# Shaping a minibinder against a DUF4873 domain-containing protein

The target is a DUF4873 domain-containing protein from Mycobacteriaceae.

Target sequence: MNPVYDGPATIRVNDAVHGARVRLTGHLDPIDGRYHWRGMVFDCHIDATLRLPQQVSVSIGDRTSNGQLTETTPWGTHGVSGVGVPPYAVD

The site spans several β-strands and their neighboring loops, and is approached by a helical minibinder of 90 residues.

Starting binder: SEVERALRILIEYGYIPIDPELAVEKMGDEELVESIFRNMARLILKNKDVDKGAREFRKVLKKKGIPEKEARYFVRLFKRVFRFLKRVLN

The target's strands supply Arg23, His27, Arg38, Met40, Phe42, Glu71 and Thr73, while its loops add Met1, Asn2, Pro30, Pro74 and Trp75. Initially, binder helices 2 and 5 gather around target Trp75, and helix 1 and the following loop meet target His27 and Arg38.

All structures and binding changes described here are computed from predicted interfaces, not measured. Each step makes one or more swaps in the best binder so far, called the incumbent, and is judged against it.

1. According to the structural model, p.Ile18Leu leaves binding essentially unaffected. The loop isoleucine only grazes target Met1 and Arg38, and leucine finds no lasting contact, so little appears to be at stake. The swap is not kept.

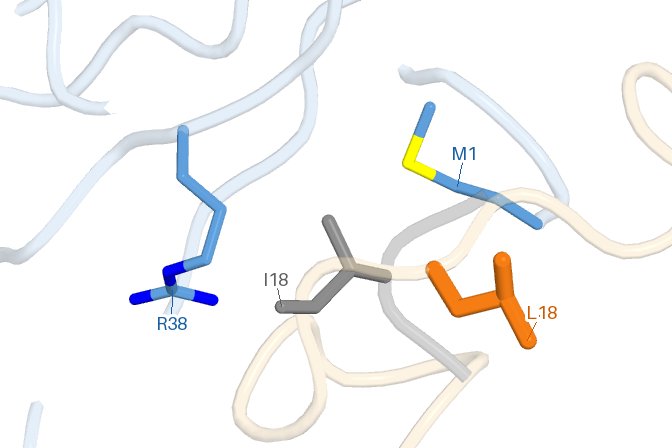
Close-up of p.Ile18Leu with target Met1 and Arg38, showing the old side chain in gray, the new in orange and target residues in blue. Here and below, any dashes link polar atoms that lie close in one sampled model; the description keeps to bonds found in a majority of the models.

2. Relative to the incumbent, p.Tyr15Met/p.Lys26Gln/p.Glu70Asp makes a poorer predicted binder. Beforehand, the binder's loop Tyr15 hydrogen-bonds to target Asp29, while its Lys26 (helix 2) and Glu70 (helix 5) lie against target Trp75, the glutamate adding a hydrogen bond. Shorter aspartate might not reach, but the variant cannot be placed reliably and no single swap can be blamed.

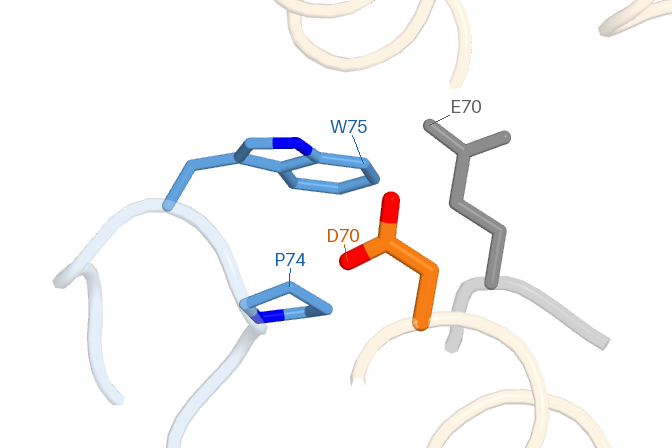
The p.Glu70Asp swap with target Pro74 and Trp75.

3. For p.Tyr13Phe/p.Pro17Leu/p.Glu21Trp, computed binding is steady. In helix 1, phenylalanine preserves tyrosine's packing against target His27 and Pro30, suggesting the hydroxyl is dispensable. The loop leucine and helix 2 tryptophan firm up faint contacts with target Met1 and Arg23, respectively, yet the incumbent stays.

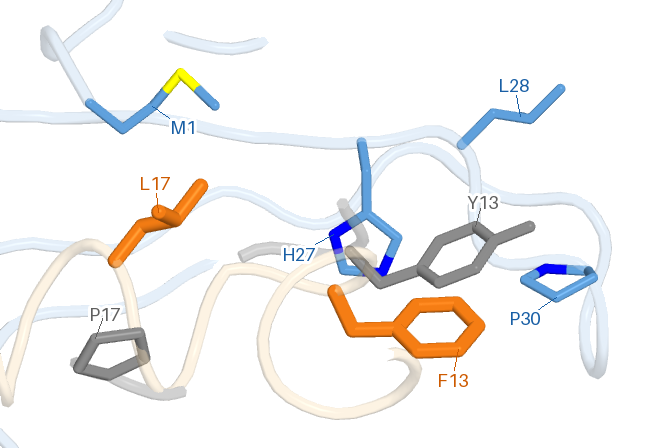
The p.Tyr13Phe/p.Pro17Leu swaps with target Met1, His27 and Pro30.

4. For predicted binding, p.Glu12Tyr/p.Glu70Asp/p.Arg80Asn is harmful. In the incumbent, Glu12 (helix 1) has a backbone hydrogen bond with target His27, and Arg80 (helix 5) pairs with target Glu71. The new contacts are uncertain. Shortening binder Glu70 again accompanies a loss, which casts suspicion on it without isolating it.

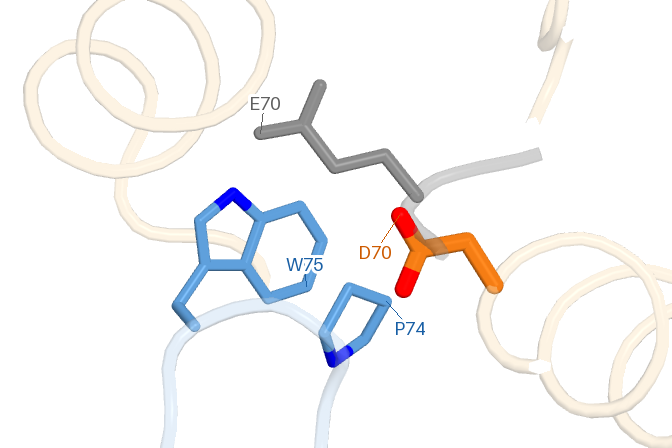
Target Pro74 and Trp75 beside p.Glu70Asp.

5. Against the incumbent, p.Ile11Ser/p.Asp19Glu/p.Leu22Lys is predicted to leave a poorer binder. Binder Ile11 (helix 1) and Asp19 (loop) have little or no contact, whereas its Leu22 (helix 2) rests on target Trp75 and Thr77. No dependable arrangement emerges for the variant. Putting a charge into that nonpolar packing is a plausible cause.

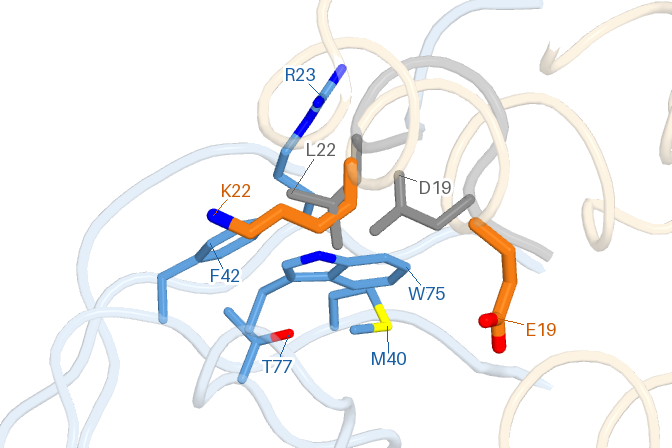
The p.Asp19Glu/p.Leu22Lys swaps with target Arg23, Met40, Phe42 and Trp75.

6. The binder with p.Gly14Ala/p.Glu21Arg/p.Phe84Met is modelled as comparable to the incumbent, which stays. Loop position 14 loses its backbone hydrogen bond with target Arg38, while the new arginine bonds to the backbone of target Met1. Position 84 (helix 5) remains unengaged. Gains and losses, here and elsewhere, may cancel.

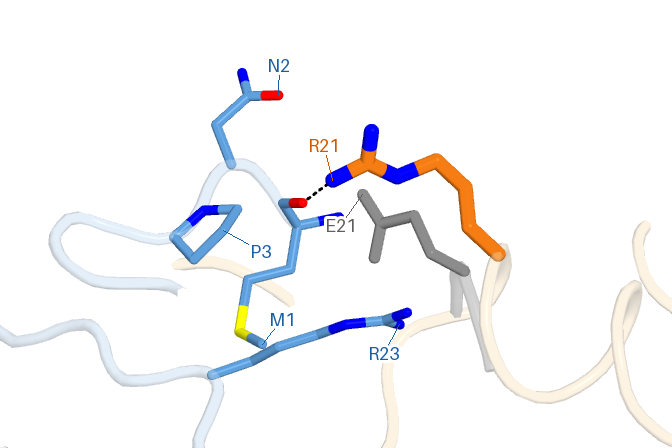
The p.Glu21Arg swap with target Met1, Asn2 and Arg23.

7. According to the structural model, p.Lys69Phe leaves binding about the same. Either helix 5 side chain leans on target Pro74, so lysine's hydrocarbon stem apparently serves as well as a ring. Lysine is retained.

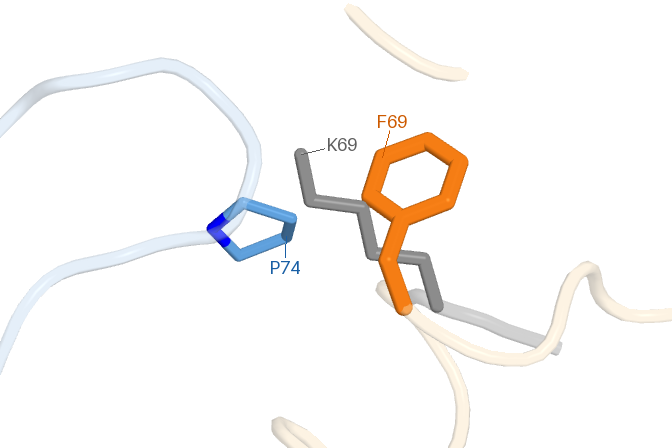
The p.Lys69Phe swap with target Pro74.

8. Relative to the incumbent, p.Gly14Glu/p.Glu25Tyr/p.Met27Ile is expected to make a poorer binder. In binder helix 2, Glu25 only brushes target Arg23, but Met27 presses against target Trp75. The variant's placement is unresolved. Branched isoleucine might fit that ring badly, or glutamate might crowd the loop near target Arg38.

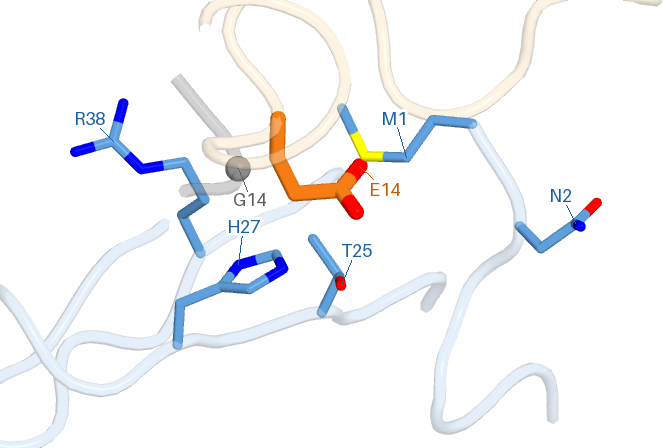
The p.Gly14Glu swap, overlaid on the incumbent's pose, with target Thr25, His27 and Arg38.

9. For p.Tyr13Trp/p.Ile18Glu/p.Ala23Leu, predicted binding is lower. Binder Tyr13 sits against target His27 and Pro30, its Ile18 is peripheral, and its Ala23 (helix 2) just reaches target Trp75. Added bulk or the new charge could be responsible, but there is no trustworthy complex to decide between them.

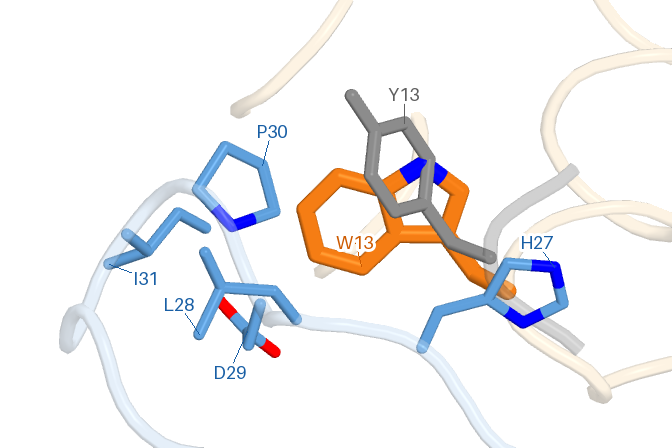
The p.Tyr13Trp swap, overlaid on the incumbent's pose, with target His27 and Pro30.

10. For computed binding, p.Tyr73Arg is harmful. This helix 5 tyrosine lies across target Glu71, Thr73, Pro74 and Trp75, and with arginine the binder finds no convincing position. A flexible, charged chain seems a poor substitute for a flat ring, even with a target glutamate nearby.

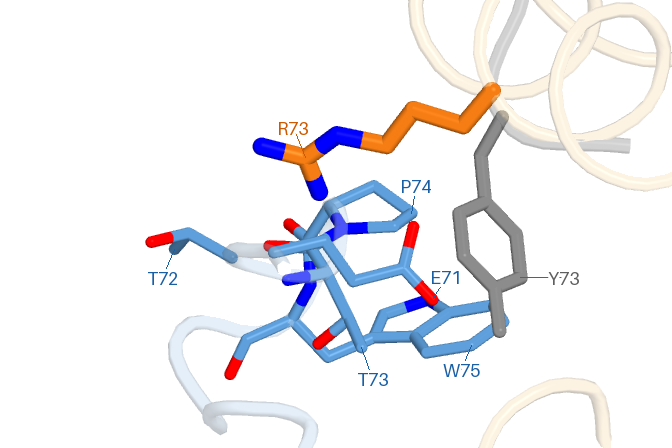
The p.Tyr73Arg swap, overlaid on the incumbent's pose, with target Glu71 through Trp75.

11. Against the incumbent, p.Tyr15Trp is predicted to leave binding roughly unchanged. Tyrosine's hydrogen bond to target Asp29 and packing against target Arg38 give way to glancing contacts, suggesting neither interaction is essential. The swap is set aside.

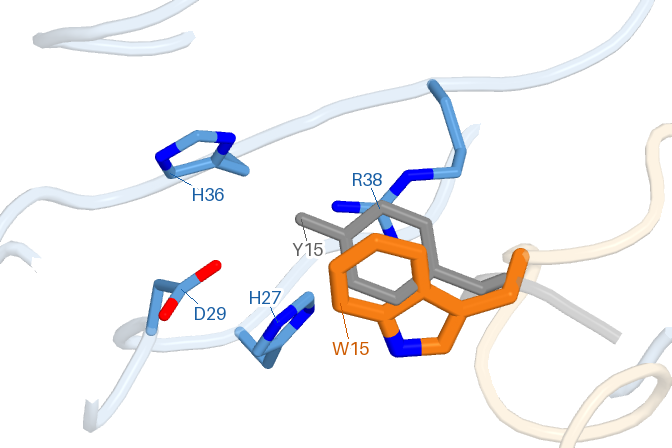
The p.Tyr15Trp swap with target His27, Asp29 and Arg38.

12. The binder with p.Pro17Arg/p.Leu22Asp/p.Lys69Ala is a weaker predicted hit than the incumbent. The original proline skims target Met1, the leucine meets target Trp75 and Thr77, and the lysine meets target Pro74. Their replacements cannot be located with confidence. As in step 5, a charge at binder position 22 is suspect, though the companion swaps may contribute.

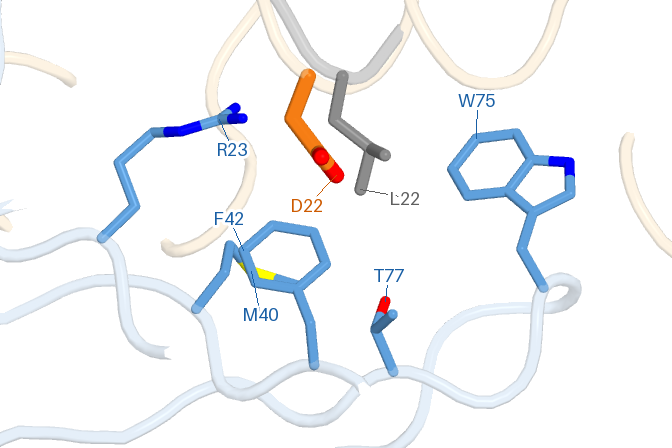
The p.Leu22Asp swap with target Met40, Phe42, Trp75 and Thr77.

13. According to the structural model, p.Tyr73Trp leaves binding largely unaffected. Tryptophan gives up target Glu71 but still covers target Thr73, Pro74 and Trp75, supporting the idea that an aromatic face is what matters. Tyrosine stays.

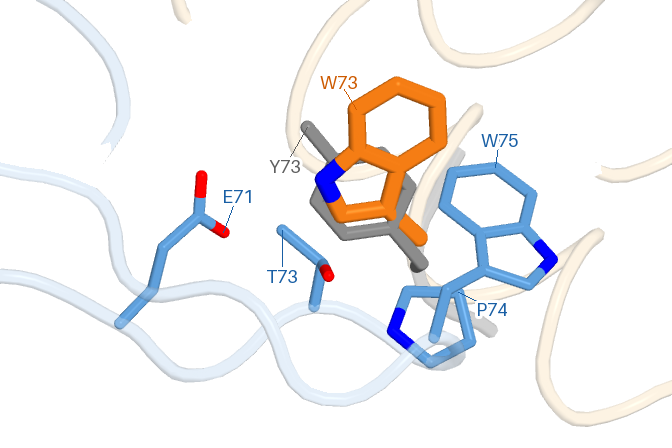
The p.Tyr73Trp swap with target Glu71, Thr73, Pro74 and Trp75.

14. Relative to the incumbent, p.Tyr15Ile makes an equivalent predicted binder and is not adopted. Isoleucine loses tyrosine's contacts with target Asp29 and Arg38. Binder Pro17 and Ile18 settle against target Glu71 and Met40, respectively, perhaps compensating.

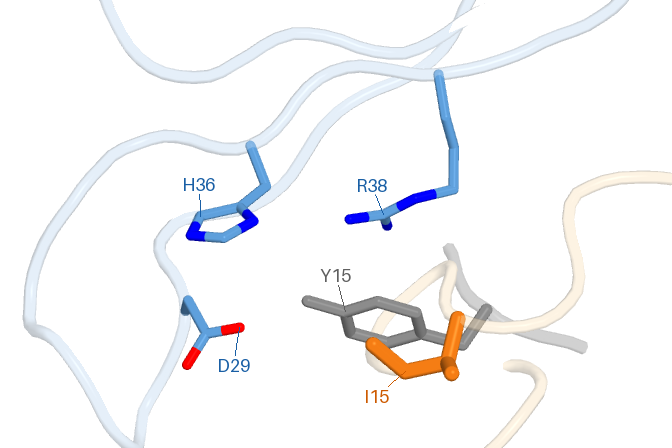
The p.Tyr15Ile swap with target Asp29, His36 and Arg38.

15. For p.Tyr73Lys, modelled binding is lower. The ring that covers target Pro74 and Trp75 is gone, and no well-defined complex results. Lysine thus echoes arginine, strengthening the inference that this position needs aromatic packing.

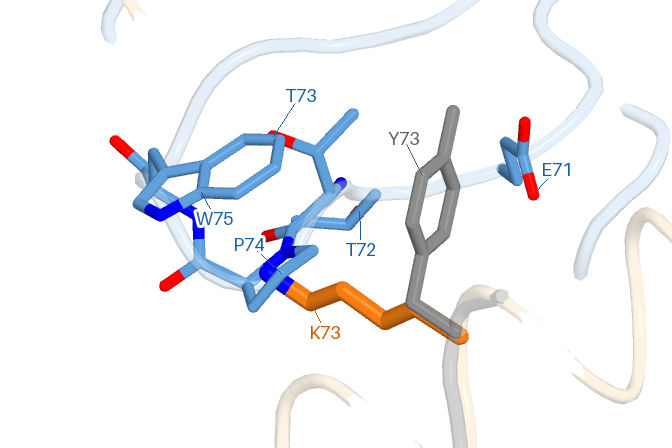
The p.Tyr73Lys swap, overlaid on the incumbent's pose, with target Glu71 through Trp75.

16. For predicted binding, p.Glu12Thr/p.Arg80His/p.Val88Ile is inconsequential. The backbone hydrogen bond at binder position 12 shifts from target His27 to Arg38. In helix 5, histidine drops the salt bridge to target Glu71, which therefore looks expendable, and isoleucine loses a faint contact with target Ile31. The starting design remains the incumbent.

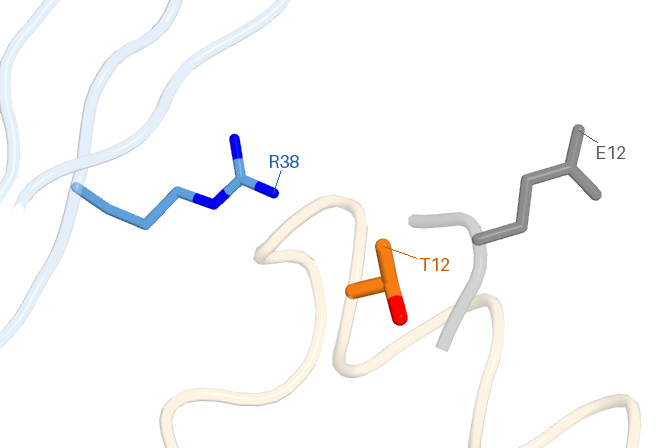
The p.Glu12Thr swap with target Arg38, the old binder overlaid on the new pose.

17. Against the incumbent, p.Leu22Met/p.Ala23Val/p.Arg80Tyr is predicted to give a far better binder, and all three swaps are carried forward. Methionine keeps leucine's contact with target Trp75 and exchanges target Thr77 for Met40 and Phe42. Valine packs against target Trp75, which alanine scarcely reaches. Tyrosine forfeits the salt bridge and finds no stable partner. Fuller hydrophobic packing by helix 2 is the likeliest explanation, although no swap is tested alone.

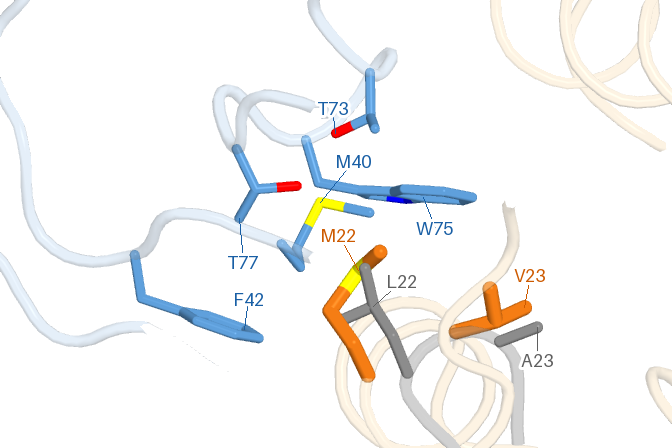
The p.Leu22Met/p.Ala23Val swaps with target Met40, Phe42 and Trp75.

18. The binder with p.Glu12Gly is a stronger predicted hit than the new incumbent, and the swap is kept. Both before and after, this helix 1 position forms a backbone-to-backbone hydrogen bond with target Asn2, so the contacts do not explain the gain. Glycine's small size or backbone freedom may ease the approach.

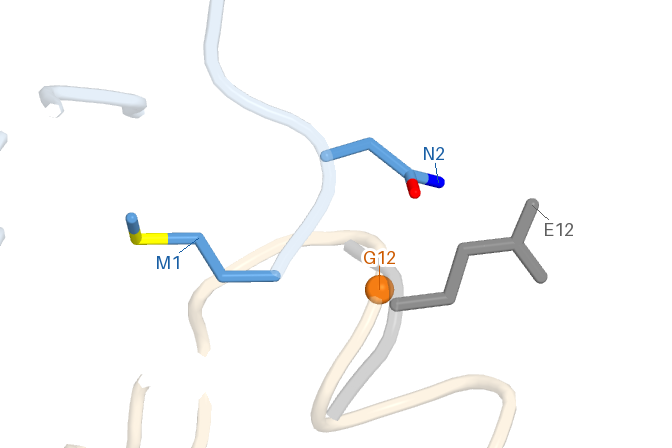
The p.Glu12Gly swap with target Met1 and Asn2.

The best design overall carries p.Glu12Gly/p.Leu22Met/p.Ala23Val/p.Arg80Tyr. It is predicted to bind far better than the start, and its interface is modelled with confidence.

Final binder: SEVERALRILIGYGYIPIDPEMVVEKMGDEELVESIFRNMARLILKNKDVDKGAREFRKVLKKKGIPEKEARYFVRLFKYVFRFLKRVLN

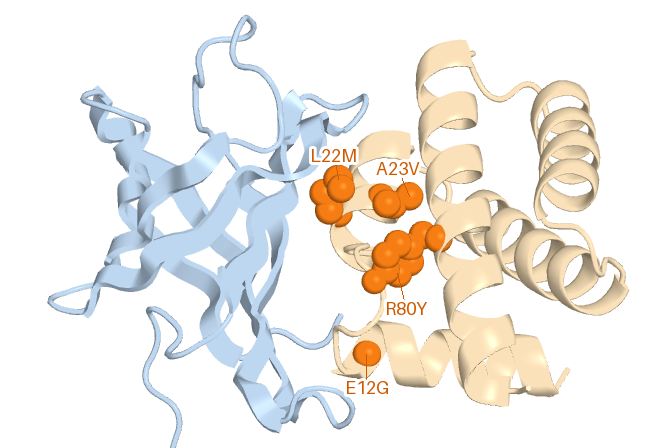
The whole final complex, with the target pale blue, the binder pale orange and side chains that differ from the start as orange spheres.

The predictions favor a binder that encloses target Trp75 and extends nonpolar packing to target Met40 and Phe42. On binder helix 2, this means flexible, hydrophobic Met22 together with compact Val23, supported by Lys26 and Met27. On helix 5, it means an aromatic residue at 73, either tyrosine or tryptophan, with binder Phe74 adding packing and Glu70 hydrogen-bonding to target Trp75.

At the rim, binder positions 11 to 14 engage through backbone hydrogen bonds, and glycine is favored at 12. In the final model, binder Asp19 and Glu21 form salt bridges with target Arg23, and binder Arg76 with target Glu71. Binder positions 15, 18, 69 and 80 tolerate some variation.

The clearest thing to avoid is lysine or arginine at binder position 73. On the weaker evidence of combined swaps, the predictions also disfavor a charge of either sign at position 22 and shortening the binder's Glu70 to aspartate.